# Substitutions in a minibinder against bacteriophage lambda head decoration protein D

The target is bacteriophage lambda head decoration protein D, from Pseudovibrio.

Target sequence: MSEKMRARDWSFLLSEASGNRSRESITMASGNSVVLAGTVIGEVTATEKFKPSPATGSDGSQVAKAILGQTVDTSGGDVDAVIVRRDAEVKKDLIVFDDSVNDDTKRAAKFEQLAASGVIVR

Starting binder sequence: GMSLKEMLDEIERLLEELLRKGKISENKREQFLANARAVAEAADEEDEEFSYAEMANYIDVFRAAA

Predicted complex (target, then binder):
Amino acid sequence: MSEKMRARDWSFLLSEASGNRSRESITMASGNSVVLAGTVIGEVTATEKFKPSPATGSDGSQVAKAILGQTVDTSGGDVDAVIVRRDAEVKKDLIVFDDSVNDDTKRAAKFEQLAASGVIVR
Amino acid sequence: GMSLKEMLDEIERLLEELLRKGKISENKREQFLANARAVAEAADEEDEEFSYAEMANYIDVFRAAA
Repeated sequence: MSEKMRARDWSFLLSEASGNRSRESITMASGNSVVLAGTVIGEVTATEKFKPSPATGSDGSQVAKAILGQTVDTSGGDVDAVIVRRDAEVKKDLIVFDDSVNDDTKRAAKFEQLAASGVIVR
Repeated sequence: GMSLKEMLDEIERLLEELLRKGKISENKREQFLANARAVAEAADEEDEEFSYAEMANYIDVFRAAA
């Protein structure tokens, strides 16, 4: 591991509030296979667990809230993870959308939802 | 150590393995790979030294997930 870097910045992360206030520890819900770093995620209201944010739905996760910091495999159960939850800017070219978010209109909606959480896609 | 190009090749191999095992969709594989290639192209403009550490971390996590 060369150099440097400590609070190792994720490649998608352009800026964040000092003291890692932008980050949060959460649970990724089981049954969502491998979720890649950079994935746009939302919170299931009833369980407070996160999953890839679908274009539509009714459990709450359809509202994008955060970006997953590192790739996790949820096939074996719930997985604790660190996310970018607030007060940050992220690279548009390095975020990943759920398969259902498959056109520019749906992606723009995710950008607006993330902006409401304080996560700005650039 | 590995060059950035060699790391991209390994990431591509691992993403293909994850796809073959049904752990990710083709769409997610394509998105991540396109994104990683964009980062590598930017690094040729002389400023992405964190790319080595981050690419190595992706490789480690993908190997564990595969």

All structures and binding outcomes described here are computed, not measured.

## Contacts along the binder's second and third helices

For this binder, N27Y/V61L is predicted to hinder binding greatly. In the starting design, Asn27 on helix 2 hydrogen-bonds to target Asp99, and Val61 on helix 3 rests against target Thr71. Both replacements are bulkier, but the variant cannot be placed reliably on the target, so the cause is unresolved. The starting design remains the current lead.

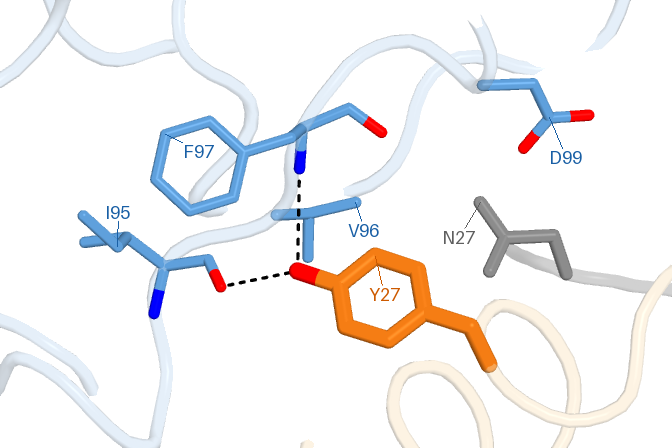
N27Y near target Ile95, Val96, Phe97 and Asp99, with the old side chain gray, the new one orange and the target blue. The close-ups each come from a single predicted structure, whose polar contacts are dashed; the description keeps to bonds found in a majority of the models.

The computed call for R20A/N35V is that binding is sharply up. Position 20, on helix 1, has no lasting target contact before or after. On helix 2, Asn35 touches target Leu94, while Val35 reaches both Leu94 and Leu36. Binder Phe32, Tyr58 and Phe62 also gain nonpolar contacts. A hydrophobic side chain plausibly suits these leucines better than an amide, though neither substitution is tested alone. Both are carried forward.

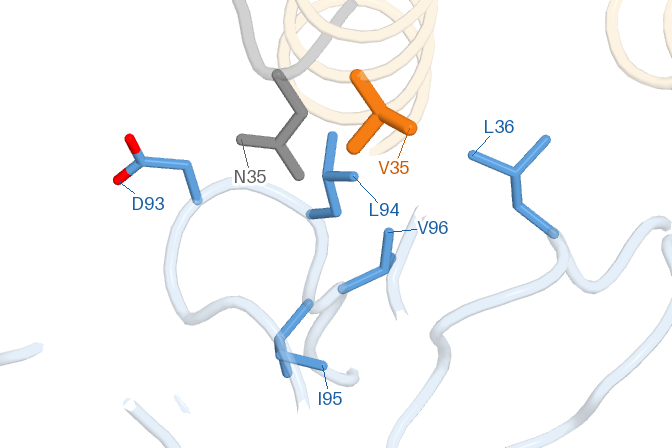
N35V beside target Leu36, Leu94 and Val96.

Relative to the current lead, N27Q/F50Y is expected to bind worse. The longer Gln27 still touches target Asp99 but loses the hydrogen bond. On helix 3, Phe50 lies along target Arg8, Asp9, Trp10 and Ser11, whereas Tyr50 retains only Arg8. Either loss could matter, and neither substitution is kept.

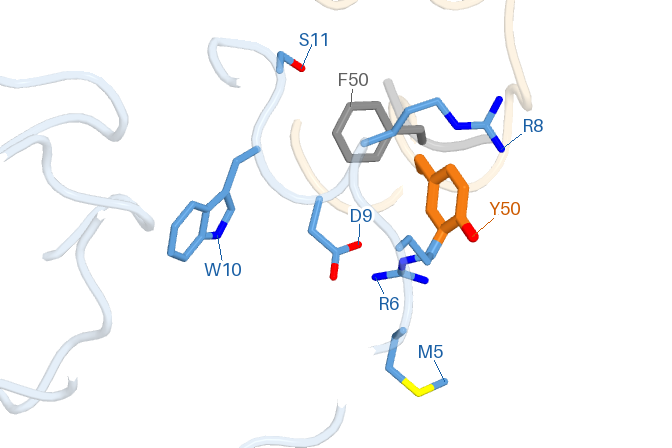
F50Y beside the target stretch from Arg8 to Ser11.

In the model, E54N hinders binding severely. Glu54, on helix 3, hydrogen-bonds to both the backbone and side chain of target Ser11, while Asn54 merely touches that residue. Binder Phe32 and Ala65 also lose contacts with target Val34 and Asp73, respectively. The site appears to prefer a carboxylate, a strong hydrogen-bond acceptor, to a neutral amide. Glu54 stays.

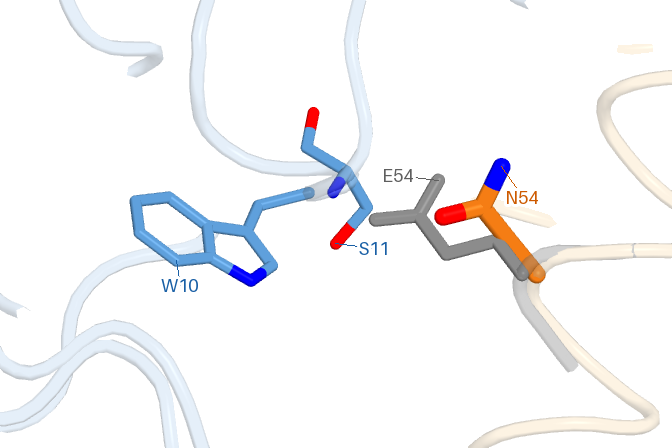
E54N at target Trp10 and Ser11, with the old binder superimposed on the new pose.

For F32Y, predicted binding is up by a wide margin. Phe32, on helix 2, sits against target Val34, Leu36 and Val96. Tyr32 preserves all three contacts and adds hydrogen bonds to the backbone of Val34 and Leu36. The hydroxyl likely satisfies main-chain polar groups within an otherwise hydrophobic patch. This design becomes the current lead.

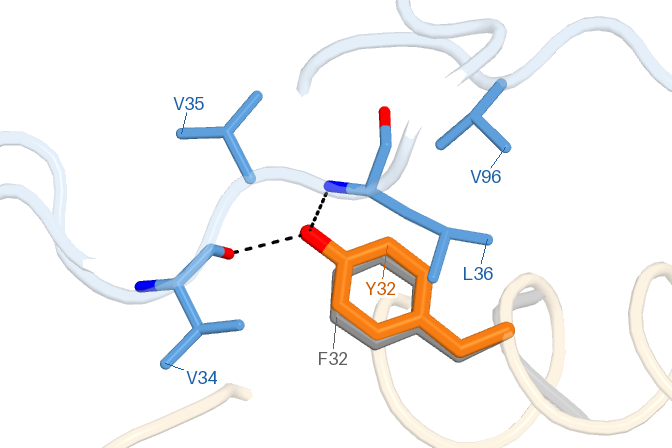
F32Y among target Val34, Val35, Leu36 and Val96.

Compared with that lead, F50L/N57D probably binds better, according to the prediction. Leu50 contacts target Asp9 and Trp10, just as Phe50 does in the preceding lead. Position 57, also on helix 3, only grazes target Thr71 as either residue. The contacts do not explain the gain, and the pair is carried forward together.

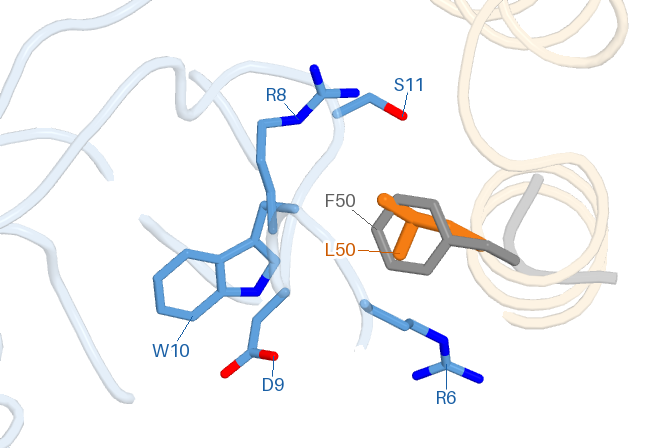
F50L beside target Arg8, Asp9, Trp10 and Ser11.

## Around target Leu94 and Leu36

For this binder, A38E/V39I is modelled as binding-neutral. Ala38, on helix 2, only brushes target Leu94. Glu38 packs against Leu94 and Asp93 but brings its negative charge close to that aspartate, which may offset the added contact. Position 39 stays marginal to target Ser11 and Leu94. The current lead is unchanged.

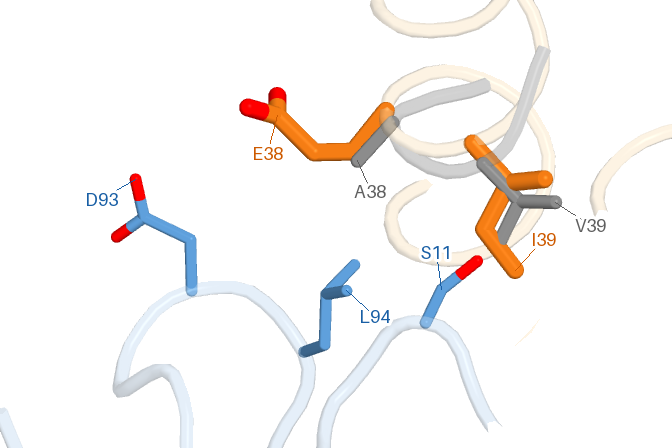
A38E/V39I near target Ser11, Asp93 and Leu94.

The call for A38E alone is that predicted binding is flat. Glu38 again turns a glancing contact with target Leu94 into a fuller one while approaching the like-charged Asp93. The previous result therefore does not seem to hide large opposing effects of its two substitutions. Ala38 is retained.

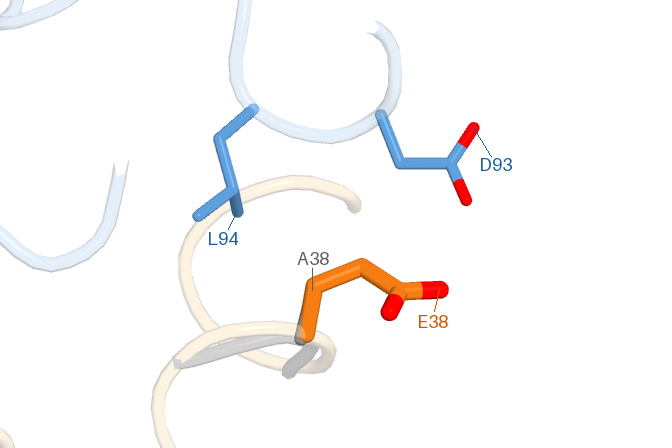
A38E beside target Asp93 and Leu94.

Relative to the current lead, N27S/V39I is expected to bind about the same. The short Ser27 gives up the hydrogen bond to target Asp99 and scarcely reaches it. Ile39 now packs against target Ser11 and Leu94, while binder Val61 loses target Val72. Either the Asn27 hydrogen bond is dispensable or the new packing compensates. Neither substitution is adopted.

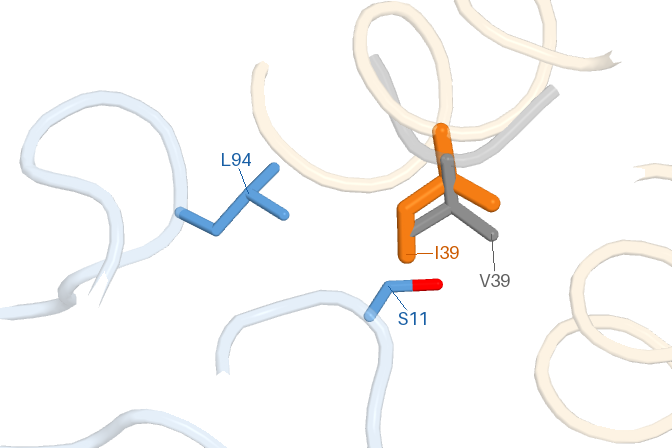
V39I near target Ser11 and Leu94.

Y58I is likewise predicted to be binding-neutral. On helix 3, isoleucine contacts target Leu36 as the tyrosine does, and binder Ala38 gains a contact with target Leu94. Position 58 apparently needs no ring or hydroxyl to cover Leu36. The current lead keeps Tyr58.

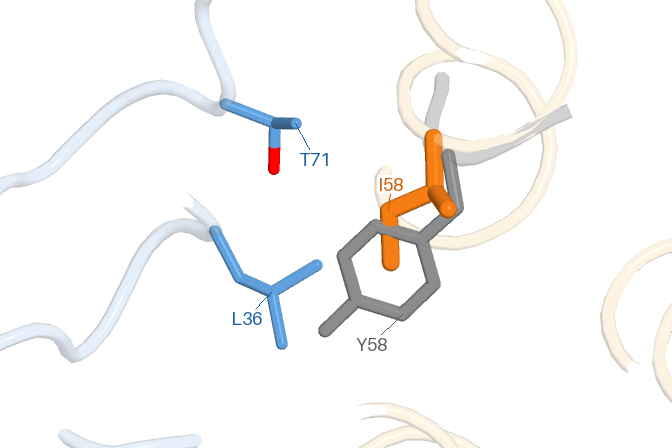
Y58I near target Leu36 and Thr71.

## Around target Phe97, Lys91 and Ser11

For Q31G/E54D, computed binding is steeply down. Gln31, on helix 2, lies against target Val96 and hydrogen-bonds to the backbone of Phe97. Glycine does neither and may also destabilize the helix. Binder Asn27 loses its hydrogen bond to target Asp99, although binder residues 32, 35 and 39 gain some packing. Asp54 loses target Trp10 but keeps the Ser11 hydrogen bonds and adds a salt bridge to Arg8. Position 31 is the likelier cause, and the design is set aside.

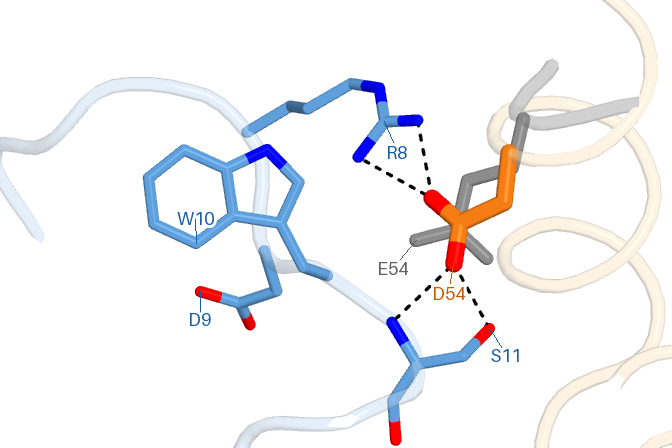
E54D beside target Arg8, Asp9, Trp10 and Ser11.

Against the current lead, N27R/Q31L is predicted to bind far worse. Arg27 trades the asparagine's hydrogen bond for bonds to the backbone of target Asp99 and Val101 and touches Asn102, but approaches the positively charged Arg107. Leu31 loses target Val96 and cannot reproduce the side-chain hydrogen bond to Phe97. Binder Val35 also loses target Leu94. Repulsion and the missing glutamine could both contribute, and neither substitution is kept.

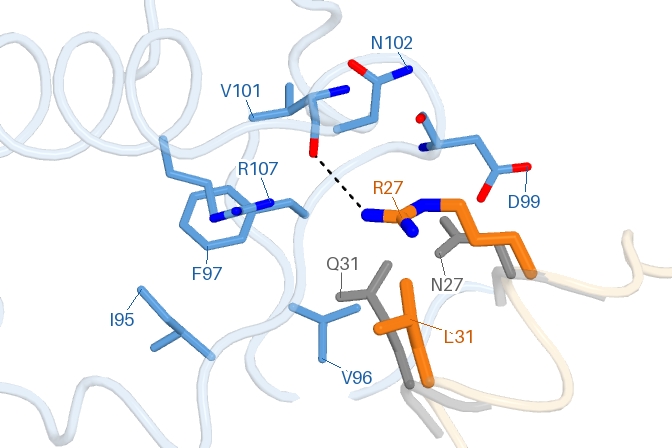
N27R/Q31L near target Val96, Phe97, Asp99, Val101, Asn102 and Arg107.

For this binder, A42I leaves modelled binding essentially unchanged. Ala42, on helix 2, has no consistent target contact, while the larger isoleucine reaches target Lys91. Touching a flexible lysine at the edge of the site probably offers little. Ala42 stays.

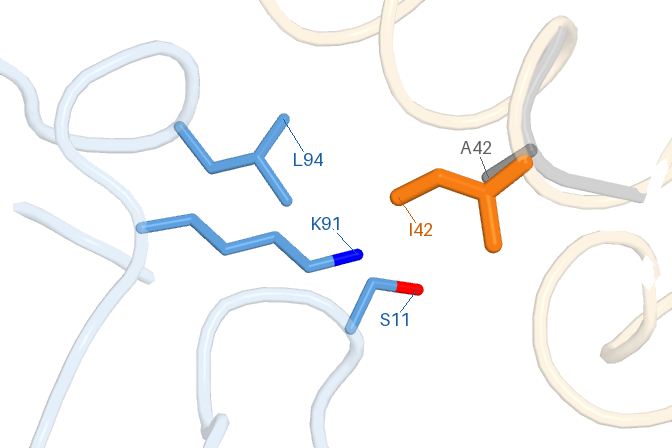
A42I near target Ser11, Lys91 and Leu94.

The call for E54D alone is that predicted binding is flat. The shorter acid again loses target Trp10, preserves both kinds of hydrogen bond to Ser11 and pairs with Arg8, while binder Val39 and Leu50 gain contacts. Either acid appears to serve, which points to Q31G as the main liability in Q31G/E54D. The current lead retains Glu54.

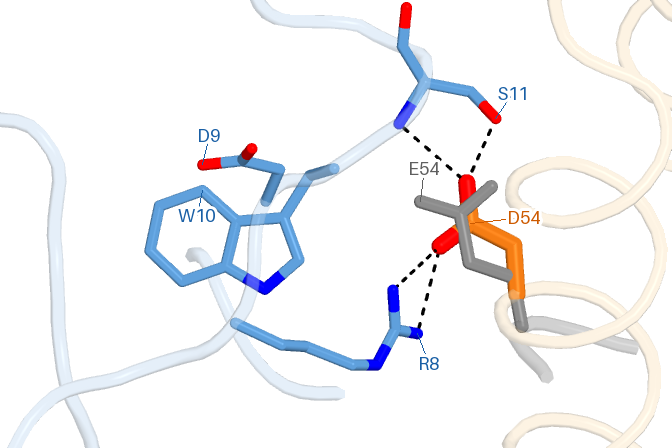
E54D with target Arg8, Trp10 and Ser11.

Relative to the current lead, Y32W/E54N is expected to bind much worse. Trp32 still touches target Val34 and Leu36 but loses their backbone hydrogen bonds and the Val96 contact. Asn54 hydrogen-bonds to target Ser11 this time, yet lacks the charge and the packing against Trp10 and Ser11. Binder Val39 gains contacts, and Ala65 loses target Asp73. Because E54N alone was strongly unfavorable in an earlier lead, the cost of Y32W is uncertain. Both are dropped.

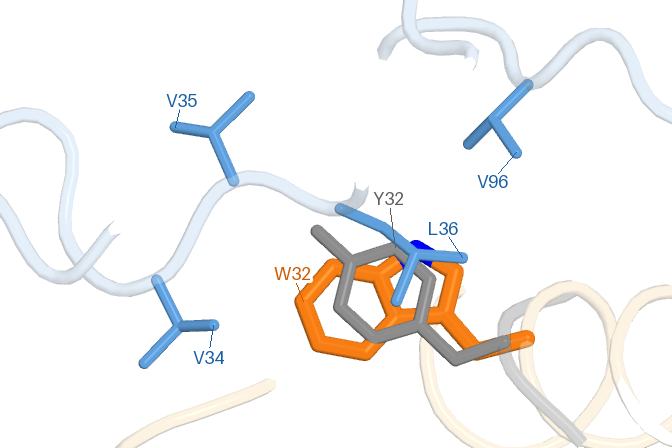
Y32W among target Val34, Val35, Leu36 and Val96.

N27D/E54R is predicted to hinder binding greatly. Asp27 replaces the hydrogen bond to target Asp99 with a close approach of like charges. Arg54 bonds to target Ser11 and the backbone of Ala37, but loses the Ser11 backbone bond and the Trp10 contact. Binder Leu50 and Val61 also lose packing, while Val39 gains some. Either charge change could be responsible, and the current lead stands.

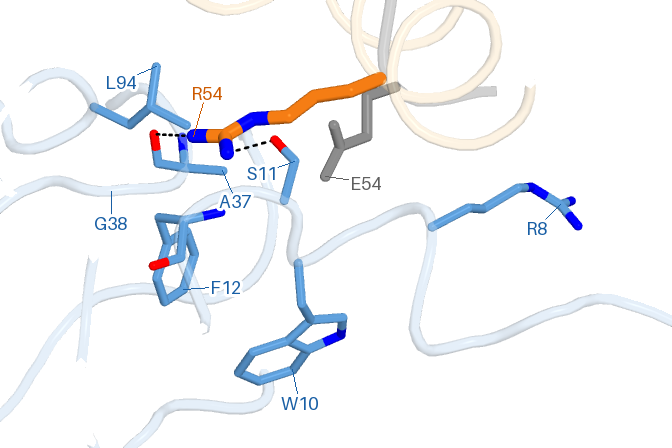
E54R near target Arg8, Trp10, Ser11 and Ala37.

## The helix ends and neighboring contacts

For E46D, computed binding is flat. Glu46, at the end of helix 2, forms a salt bridge with target Lys91. The shorter Asp46 loses it and only skims target Arg8. This bridge seems to add little, as is common for solvent-exposed ion pairs. Glu46 is retained.

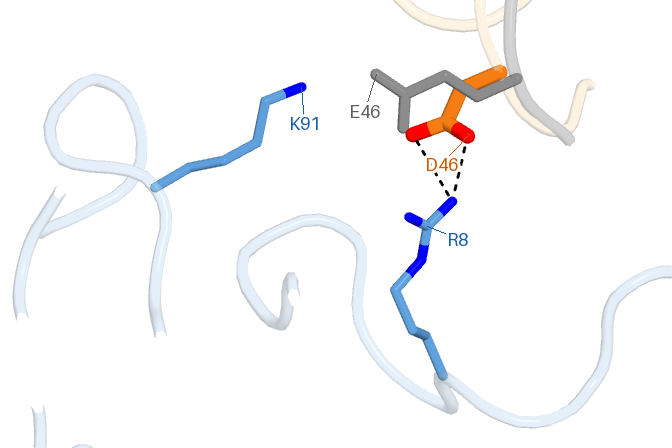
E46D near target Arg8 and Lys91.

Compared with the current lead, Q31E/A65P is predicted to bind far worse. The variant has no reliable modelled position on the target, so any explanation is tentative. Glutamate lacks the amide donor with which Gln31 can bond to the backbone of target Phe97. Proline may distort the end of helix 3, where Ala65 meets target Asp73. Neither substitution is kept.

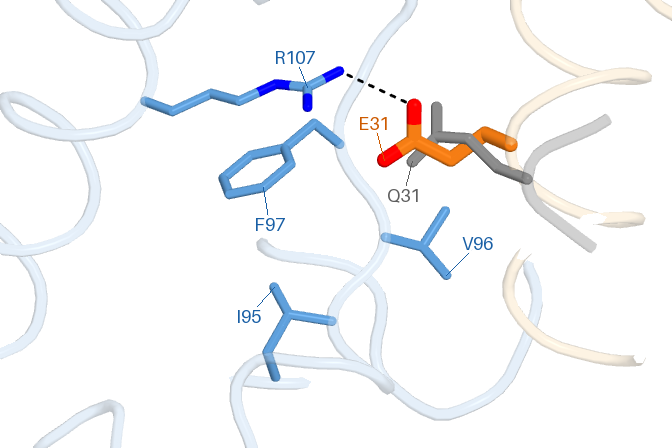
Q31E near target Ile95, Val96, Phe97 and Arg107.

## What the target wants from a binder

The best design carries R20A/F32Y/N35V/F50L/N57D. It is predicted to bind far better than the starting design, with a confidently modelled interface.

Final binder sequence: GMSLKEMLDEIERLLEELLAKGKISENKREQYLAVARAVAEAADEEDEELSYAEMADYIDVFRAAA

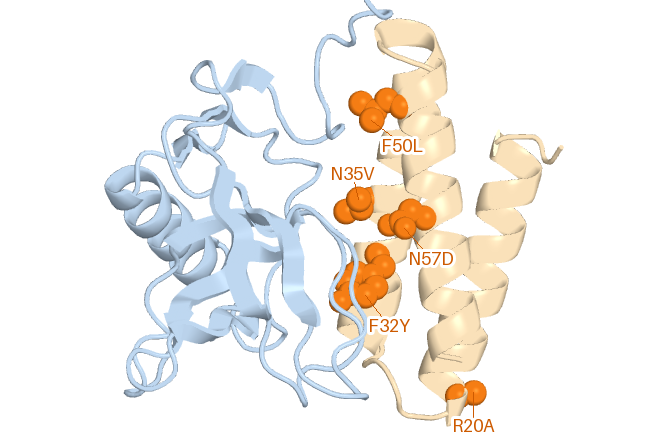
The final complex, with the target pale blue, the binder pale orange and side chains that differ from the start as orange spheres.

The predictions favor hydrophobic coverage of target Val34, Leu36, Leu94 and Val96, combined with hydrogen bonds to the backbone of the target's loops. Binder Tyr32 provides both and is the clearest single gain. Val35, introduced alongside R20A, suits the two leucines. Position 58 accepts tyrosine or isoleucine, while Val61 and Phe62 extend the nonpolar surface.

On either side, the predictions favor binder Gln31 at target Phe97 and an acid, glutamate or aspartate, at position 54 facing target Ser11. Leucine suits position 50 beside target Asp9 and Trp10, at least together with Asp57. Near target Asp99, which binder Ser25 and Lys28 also engage, a small neutral polar residue fits position 27.

Asparagine at 54 is disfavored. On the evidence of paired substitutions only, so are arginine at 54, replacement of Gln31, and bulky or charged residues at 27. Extra peripheral contacts from binder positions 38, 39 and 42 bring no clear predicted benefit.